The target is 6-carboxy-5,6,7,8-tetrahydropterin synthase from Planctomycetota.

Target sequence: MRPMYTVCVEARFSATHRVRLPGGELEPLHGHDWRVRAWFSRPELDDFGMVVDFECARAVLEGIARGWHHRNLNEERLFDDVEPTAERVARVVFEMLVSNGLDGVRRVEITEAPGCVAAYER

Starting minibinder: GMSRAEQREFARQVQAVAAEVKERAKAEGISLDNEDEVYEVVEEVAKARGLNFNEYDIYFIVLRVR

The predicted pose of the binder on its target:
Amino acid sequence: MRPMYTVCVEARFSATHRVRLPGGELEPLHGHDWRVRAWFSRPELDDFGMVVDFECARAVLEGIARGWHHRNLNEERLFDDVEPTAERVARVVFEMLVSNGLDGVRRVEITEAPGCVAAYER
Amino acid sequence: GMSRAEQREFARQVQAVAAEVKERAKAEGISLDNEDEVYEVVEEVAKARGLNFNEYDIYFIVLRVR
């Protein structure tokens, strides 16, 4: 495996959600202080010695976080048909980063609570 | 993926669409918190500009204008 340069940007937001439990019941609506981390990697640095522009990557991630801050994630359009598990939130963030041209992203981590991290990788 | 020049152009397009969406929402009395109405405005503005935005692009702009 060849060496990789890796950087991370982080944002936080407070939002509520609820998901269906294995027995089929929908849990009560509850809130978390969410942390999202986006990890970028490449084998070669760009002309400025960077993996990604931190300001650009952070601005996109913080824009997502601000848009979800104090919202109920179950009411957001991208979760209309599915419950917003931490895993699905991670994927949605990943896709928005890629769509914004930040396709160096390799992993998005969502911390739902201390010690409880879900991730989406490509 | 996108080149750096393409990424910069995309970012400019997002900013332009977001600004127009805010202006149009204000003119039409649409609350920027009304996700469904704002989503439609974003779609219309992007289409009028000839931009091929996917659902993630449109939704990101919905979040950006809040």

All structures are computed, and each change in binding reflects how a prediction model scores the interface, not a measurement.

Design 1 applies p.Asp36Gly/p.Glu55Arg/p.Arg66Lys to the starting binder, the first incumbent. Asp36 forms a salt bridge with target Arg77, and Glu55 grazes target Leu78. Arg66, at the binder's C-terminus, hydrogen-bonds to the target's Gly67 backbone, lies against its Arg71 and pairs with its Glu76. The design ranks far worse. The model cannot place it reliably, so no single mutation can be blamed.

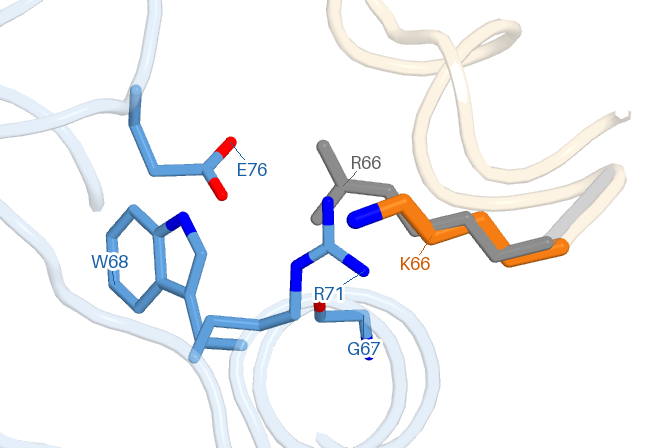
Mutation p.Arg66Lys overlaid on the incumbent's pose near target Gly67, Arg71 and Glu76, with the old side chain gray, the new one orange and target residues blue. Dashes in these pictures mark polar contacts in a single prediction; the description keeps to bonds found in a majority of the models.

Design 2 is p.Phe10Lys/p.Arg66Gln. Phe10, in the binder's first helix, rests on target Asn100, while Arg66 bridges to target Glu76. The pair is predicted to weaken binding. Lys10 hydrogen-bonds to the target's Ser99 backbone and Gln66 to its Arg71, but the salt bridges from binder positions 66 and 33 disappear, perhaps outweighing those gains.

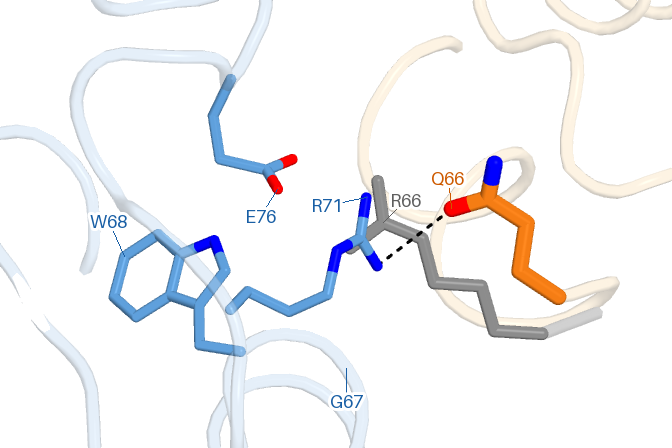
Mutation p.Arg66Gln beside target Gly67, Trp68, Arg71 and Glu76.

Design 3, p.Tyr56Glu, replaces a third-helix ring that lies against target Leu78, Glu95 and Met96. It is far inferior by the score. No dependable pose emerges, but a carboxylate probably sits badly between two nonpolar residues and another acid.

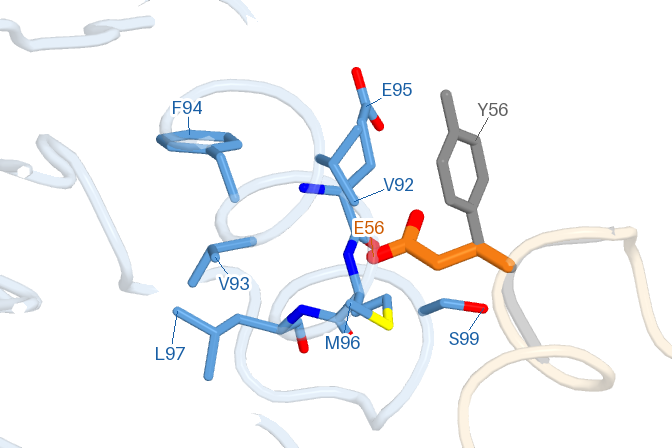
Mutation p.Tyr56Glu overlaid on the incumbent's pose near target Glu95, Met96 and Ser99.

In design 4, p.Arg4Gln removes a first-helix arginine paired with target Asp46. The mutation is predicted to be harmless, though the incumbent stays. Gln4 hydrogen-bonds to that aspartate and leans on target Phe48, suggesting that the charge is dispensable.

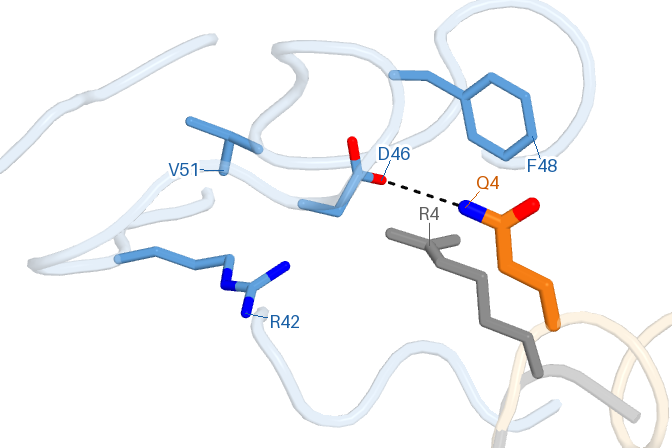
Mutation p.Arg4Gln beside target Asp46 and Phe48.

Design 5 combines p.Arg4Ser/p.Asp36Phe/p.Phe60His. Arg4 and Asp36 pair with target Asp46 and Arg77, and third-helix Phe60 covers target Val60, Ile64, Met96 and Asn100. Predicted binding weakens sharply, and the placement is uncertain. A polar ring on that largely hydrophobic patch is one suspect, and the loss of Asp36 is another.

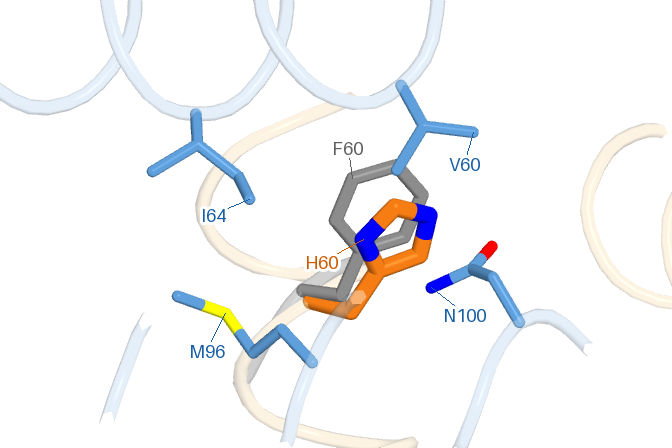
Mutation p.Phe60His overlaid on the incumbent's pose near target Val60, Ile64, Met96 and Asn100.

Design 6 carries p.Phe10Val/p.Asp33Tyr/p.Tyr56Phe. Phe10 touches target Asn100, the loop residue Asp33 pairs with target Arg71, and Tyr56 meets target Leu78, Glu95 and Met96. The ranking hardly moves, and the mutations are dropped. Val10 and Phe56 keep the same partners, while Tyr33 only brushes Arg71. Neither that salt bridge nor the Tyr56 hydroxyl seems essential.

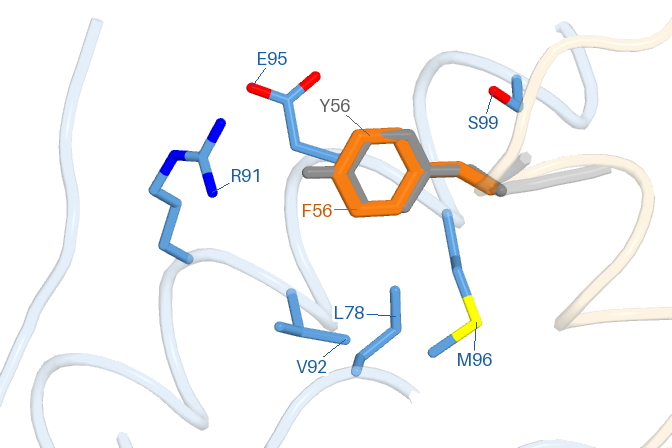
Mutation p.Tyr56Phe beside target Leu78, Glu95 and Met96.

Design 7 is p.Arg4Asn/p.Glu35Leu/p.Arg66Lys. Besides the two salt-bridging arginines, it replaces second-helix Glu35, which hydrogen-bonds to the target's Arg77 backbone but sits near the like charge of its Glu76. The set is predicted to be very harmful. Asn4 and Leu35 barely reach the target, and Lys66 keeps the bond to target Gly67 while missing Glu76. Losing polar anchors at three positions may explain the drop.

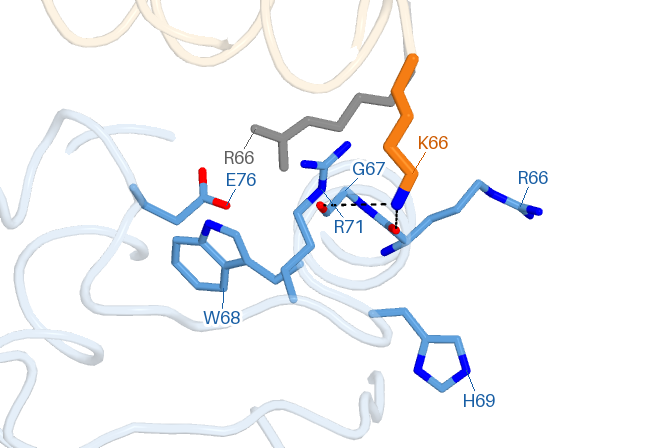
Mutation p.Arg66Lys beside target Gly67, Arg71 and Glu76.

Design 8, p.Tyr56Leu, again changes the ring facing target Leu78, Glu95 and Met96. It is superior by the score and becomes the incumbent. Leu56 touches the same three residues, so the contacts do not explain the gain. A compact nonpolar side chain may simply fit more comfortably, without the charge that glutamate brings.

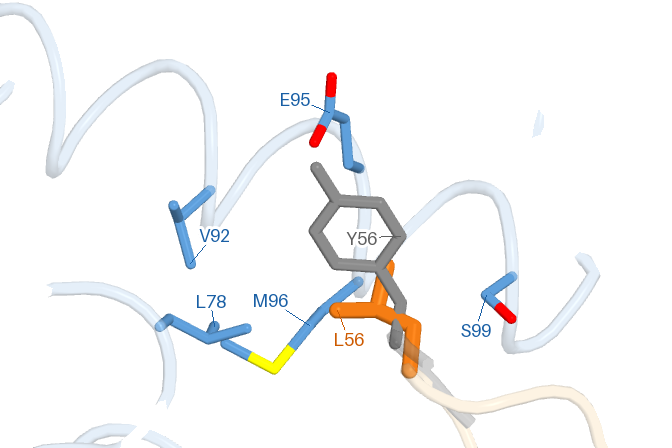
Mutation p.Tyr56Leu beside target Leu78, Glu95 and Met96.

Design 9 adds p.Arg4Thr/p.Glu35Gln/p.Asp57Thr. In the incumbent, Arg4 pairs with target Asp46 and Asp53, Glu35 lies near target Glu76, and Asp57 hydrogen-bonds to target Ser99. The trio is predicted to strengthen binding and is carried forward. Thr4 hydrogen-bonds to the target's Asp46, Thr57 to its Ser99 backbone, and Gln35 to the backbone of both Glu75 and Arg77. Removing repulsion while keeping polar bonds plausibly helps at position 35, though the credit cannot be divided.

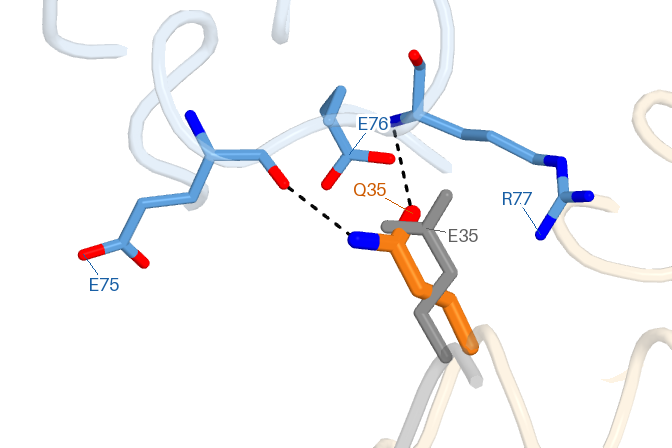
Mutation p.Glu35Gln beside target Glu75, Glu76 and Arg77.

Design 10 makes p.Gly1Ser/p.Leu51Ala. Gly1 skims target Asp103, and Leu51, in a binder loop, has no consistent partner. This design ranks better and takes over as incumbent. Ser1 still only skims the target and Ala51 stays clear of it, leaving the gain unexplained by contacts.

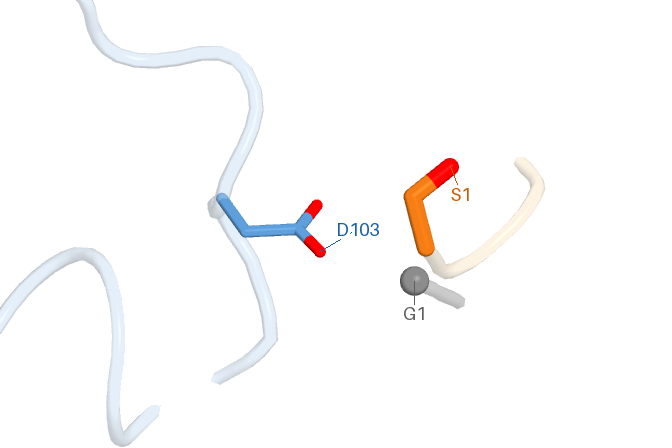
Mutation p.Gly1Ser beside target Asp103.

Design 11 is p.Tyr39Leu/p.Phe60Arg. Second-helix Tyr39 rests on target Arg77, and Phe60 now covers target Val60, Gly63, Ile64 and Asn100. By the score, the result is greatly inferior. Leu39 keeps its partner, while Arg60 hydrogen-bonds to Asn100 but brings a charge against Val60 and Ile64. That mismatch is the likelier cause, consistent with design 5.

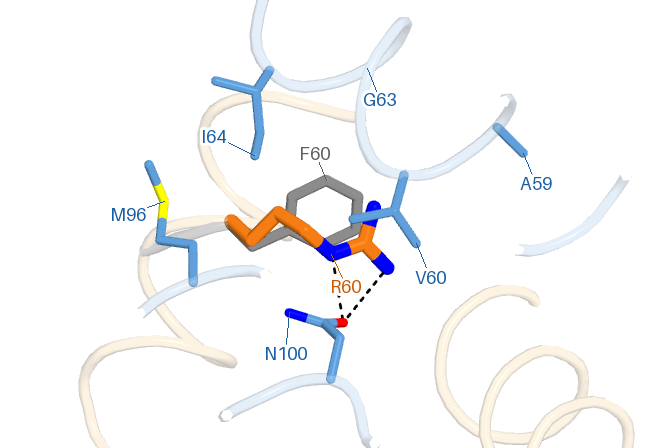
Mutation p.Phe60Arg beside target Val60, Ile64 and Asn100.

Design 12 brings together p.Met2Ala/p.Asp33Glu/p.Arg66Tyr. Met2 touches target Gly101, Asp33 pairs with target Arg71, and Arg66 holds target Gly67 and Glu76. It ranks much worse. The Ala2 backbone hydrogen-bonds to target Asp103, but Glu33 finds no lasting partner and Tyr66 merely rests on Arg71. Since design 6 tolerates losing the Asp33 bridge, suspicion falls mainly on position 66.

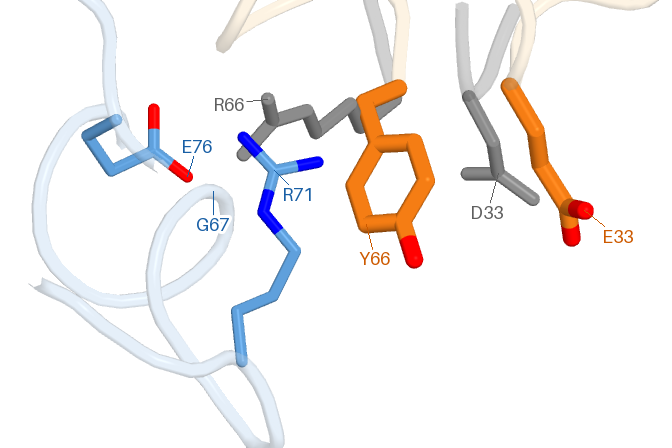
Mutations p.Arg66Tyr and p.Asp33Glu beside target Gly67, Arg71 and Glu76.

Design 13 introduces p.Ala11Leu/p.Tyr39Phe/p.Tyr59Leu. Ala11 grazes target Cys56 and Tyr39 lies on target Arg77. Third-helix Tyr59 hydrogen-bonds to target Trp68 and Glu76 and touches Arg77, Leu78 and Met96. Predicted binding is about unchanged, so the incumbent remains. Leu11 settles against Cys56, Phe39 keeps Arg77, and Leu59 retains only Arg77 and Leu78. The Tyr59 hydrogen bonds may matter little, or the new packing may offset their loss.

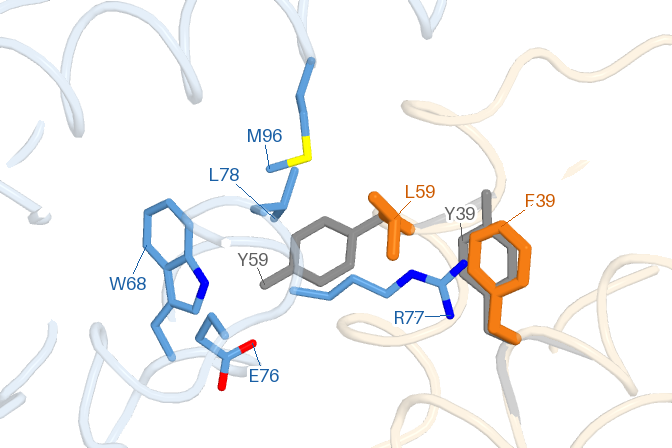
Mutations p.Tyr59Leu and p.Tyr39Phe beside target Trp68, Glu76, Arg77 and Leu78.

Design 14, p.Leu63Met, alters a third-helix residue nestled against target Ile64, Gly67, Trp68 and Met96. The mutation is predicted to be harmful. Met63 has the same neighbors, so the contacts offer no reason, but leucine's branched, less flexible shape may suit the site more closely.

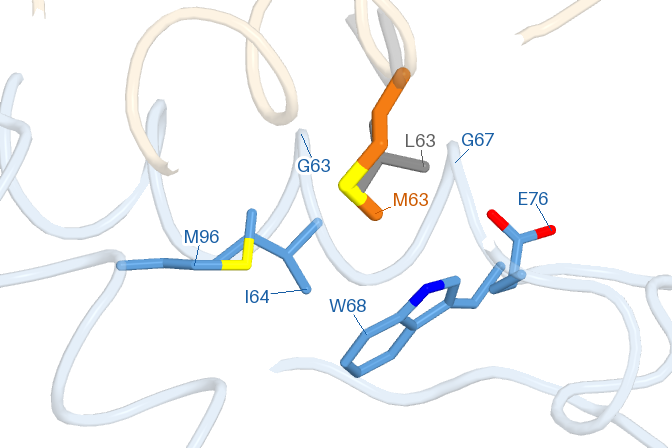
Mutation p.Leu63Met beside target Ile64, Gly67, Trp68 and Met96.

Design 15 is p.Tyr39Phe/p.Leu56Glu/p.Leu63Met. Tyr39 meets target Arg77, Leu56 touches target Leu78, Glu95, Met96 and Ser99, and Leu63 sits by target Trp68. The design ranks far below the incumbent. Phe39 and Met63 keep their partners, but Glu56 lets go of Leu78 and Ser99 while remaining beside Glu95. As in design 3, the acid is probably costly, on top of the methionine penalty.

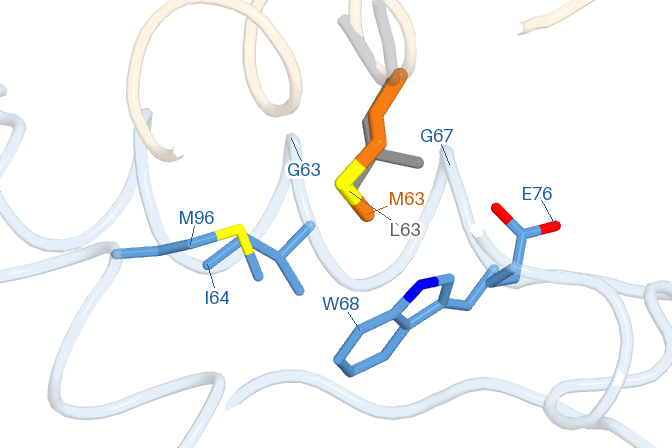
Mutation p.Leu63Met beside target Ile64, Gly67, Trp68 and Met96.

Design 16 pairs p.Gln7Leu/p.Tyr59Phe. First-helix Gln7 hydrogen-bonds to the target's Gly101 backbone and touches its Leu102, while Tyr59 bonds to target Trp68 and Glu76. The score is essentially level, and neither mutation is kept. Leu7 lies against target Cys56, Gly101 and Leu102, and Phe59 against target Arg77 and Leu78. Again, nonpolar packing appears able to stand in for hydrogen bonds.

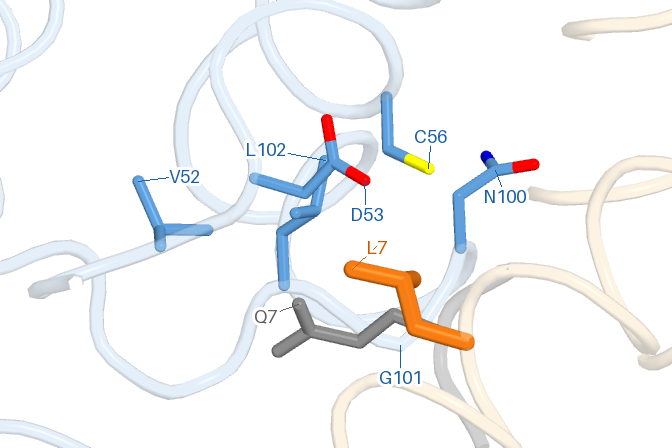
Mutation p.Gln7Leu beside target Cys56, Gly101 and Leu102.

Design 17, p.Leu63Trp, enlarges the side chain facing target Ile64, Gly67, Trp68 and Met96. It is predicted to weaken binding greatly. Trp63 reaches target Leu78 and hydrogen-bonds to Glu76 but leaves Gly67, and binder Gln35, Tyr39 and Tyr59 each lose a contact. The bulky ring probably disturbs the surrounding fit.

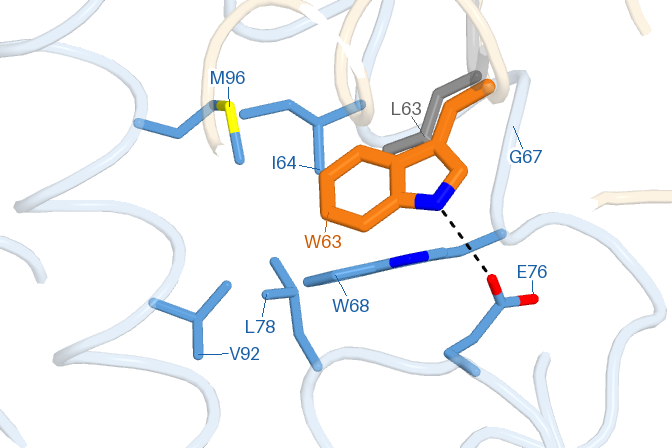
Mutation p.Leu63Trp beside target Ile64, Trp68, Glu76, Leu78 and Met96.

Design 18 is p.Thr57Asp/p.Leu63Gln. Thr57 hydrogen-bonds to target Ser99, including its backbone, and Leu63 occupies the hydrophobic site by target Trp68. The score marks the pair as far inferior. Asp57 retains a bond to Ser99, while Gln63 bonds to the target's Gly67 backbone and abandons Ile64, Trp68 and Met96. That lost packing is the likelier cause, although the reversion at 57 may contribute.

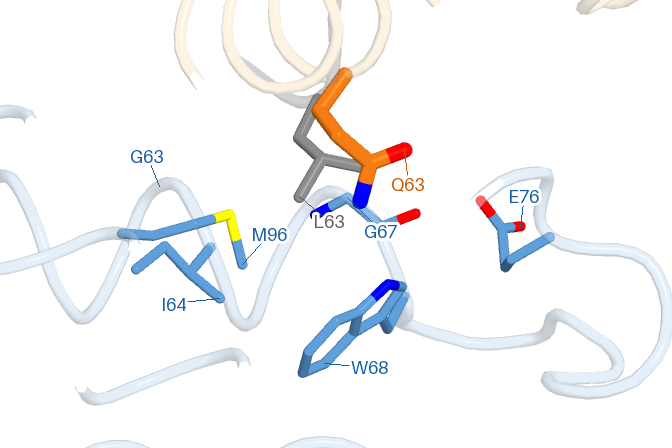
Mutation p.Leu63Gln beside target Ile64, Gly67, Trp68 and Met96.

The best overall is design 10, carrying p.Gly1Ser/p.Arg4Thr/p.Glu35Gln/p.Leu51Ala/p.Tyr56Leu/p.Asp57Thr. It ranks far better than the start, and its interface is modelled with confidence.

Final sequence: SMSTAEQREFARQVQAVAAEVKERAKAEGISLDNQDEVYEVVEEVAKARGANFNELTIYFIVLRVR

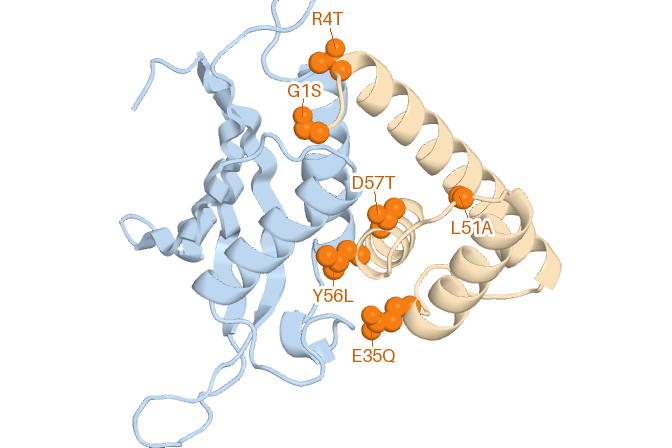
The final complex, with the target pale blue, the binder pale orange and side chains that differ from the start as orange spheres.

The predictions favor a nonpolar face on the binder's third helix. Leucine is preferred at 56, against target Leu78, Glu95 and Met96, and at 63, against target Ile64, Gly67, Trp68 and Met96. Phenylalanine at 60 suits target Val60 and Ile64. The predicted choices to avoid are glutamate at 56 and methionine or tryptophan at 63, and probably also polar or charged side chains at 60 and 63.

Around that core, the predictions favor keeping binder Arg66 for target Gly67 and Glu76, and Asp36 for target Arg77. Every design replacing either ranks worse, though always with other mutations present. Neutral polar residues appear to suit binder position 35, along the target's Glu75 to Arg77 backbone, position 57 at target Ser99, and position 4 at target Asp46. Binder positions 7, 10, 33, 39 and 59 look more forgiving. Extra hydrogen bonds are not predicted to pay when they come at the expense of the hydrophobic fit.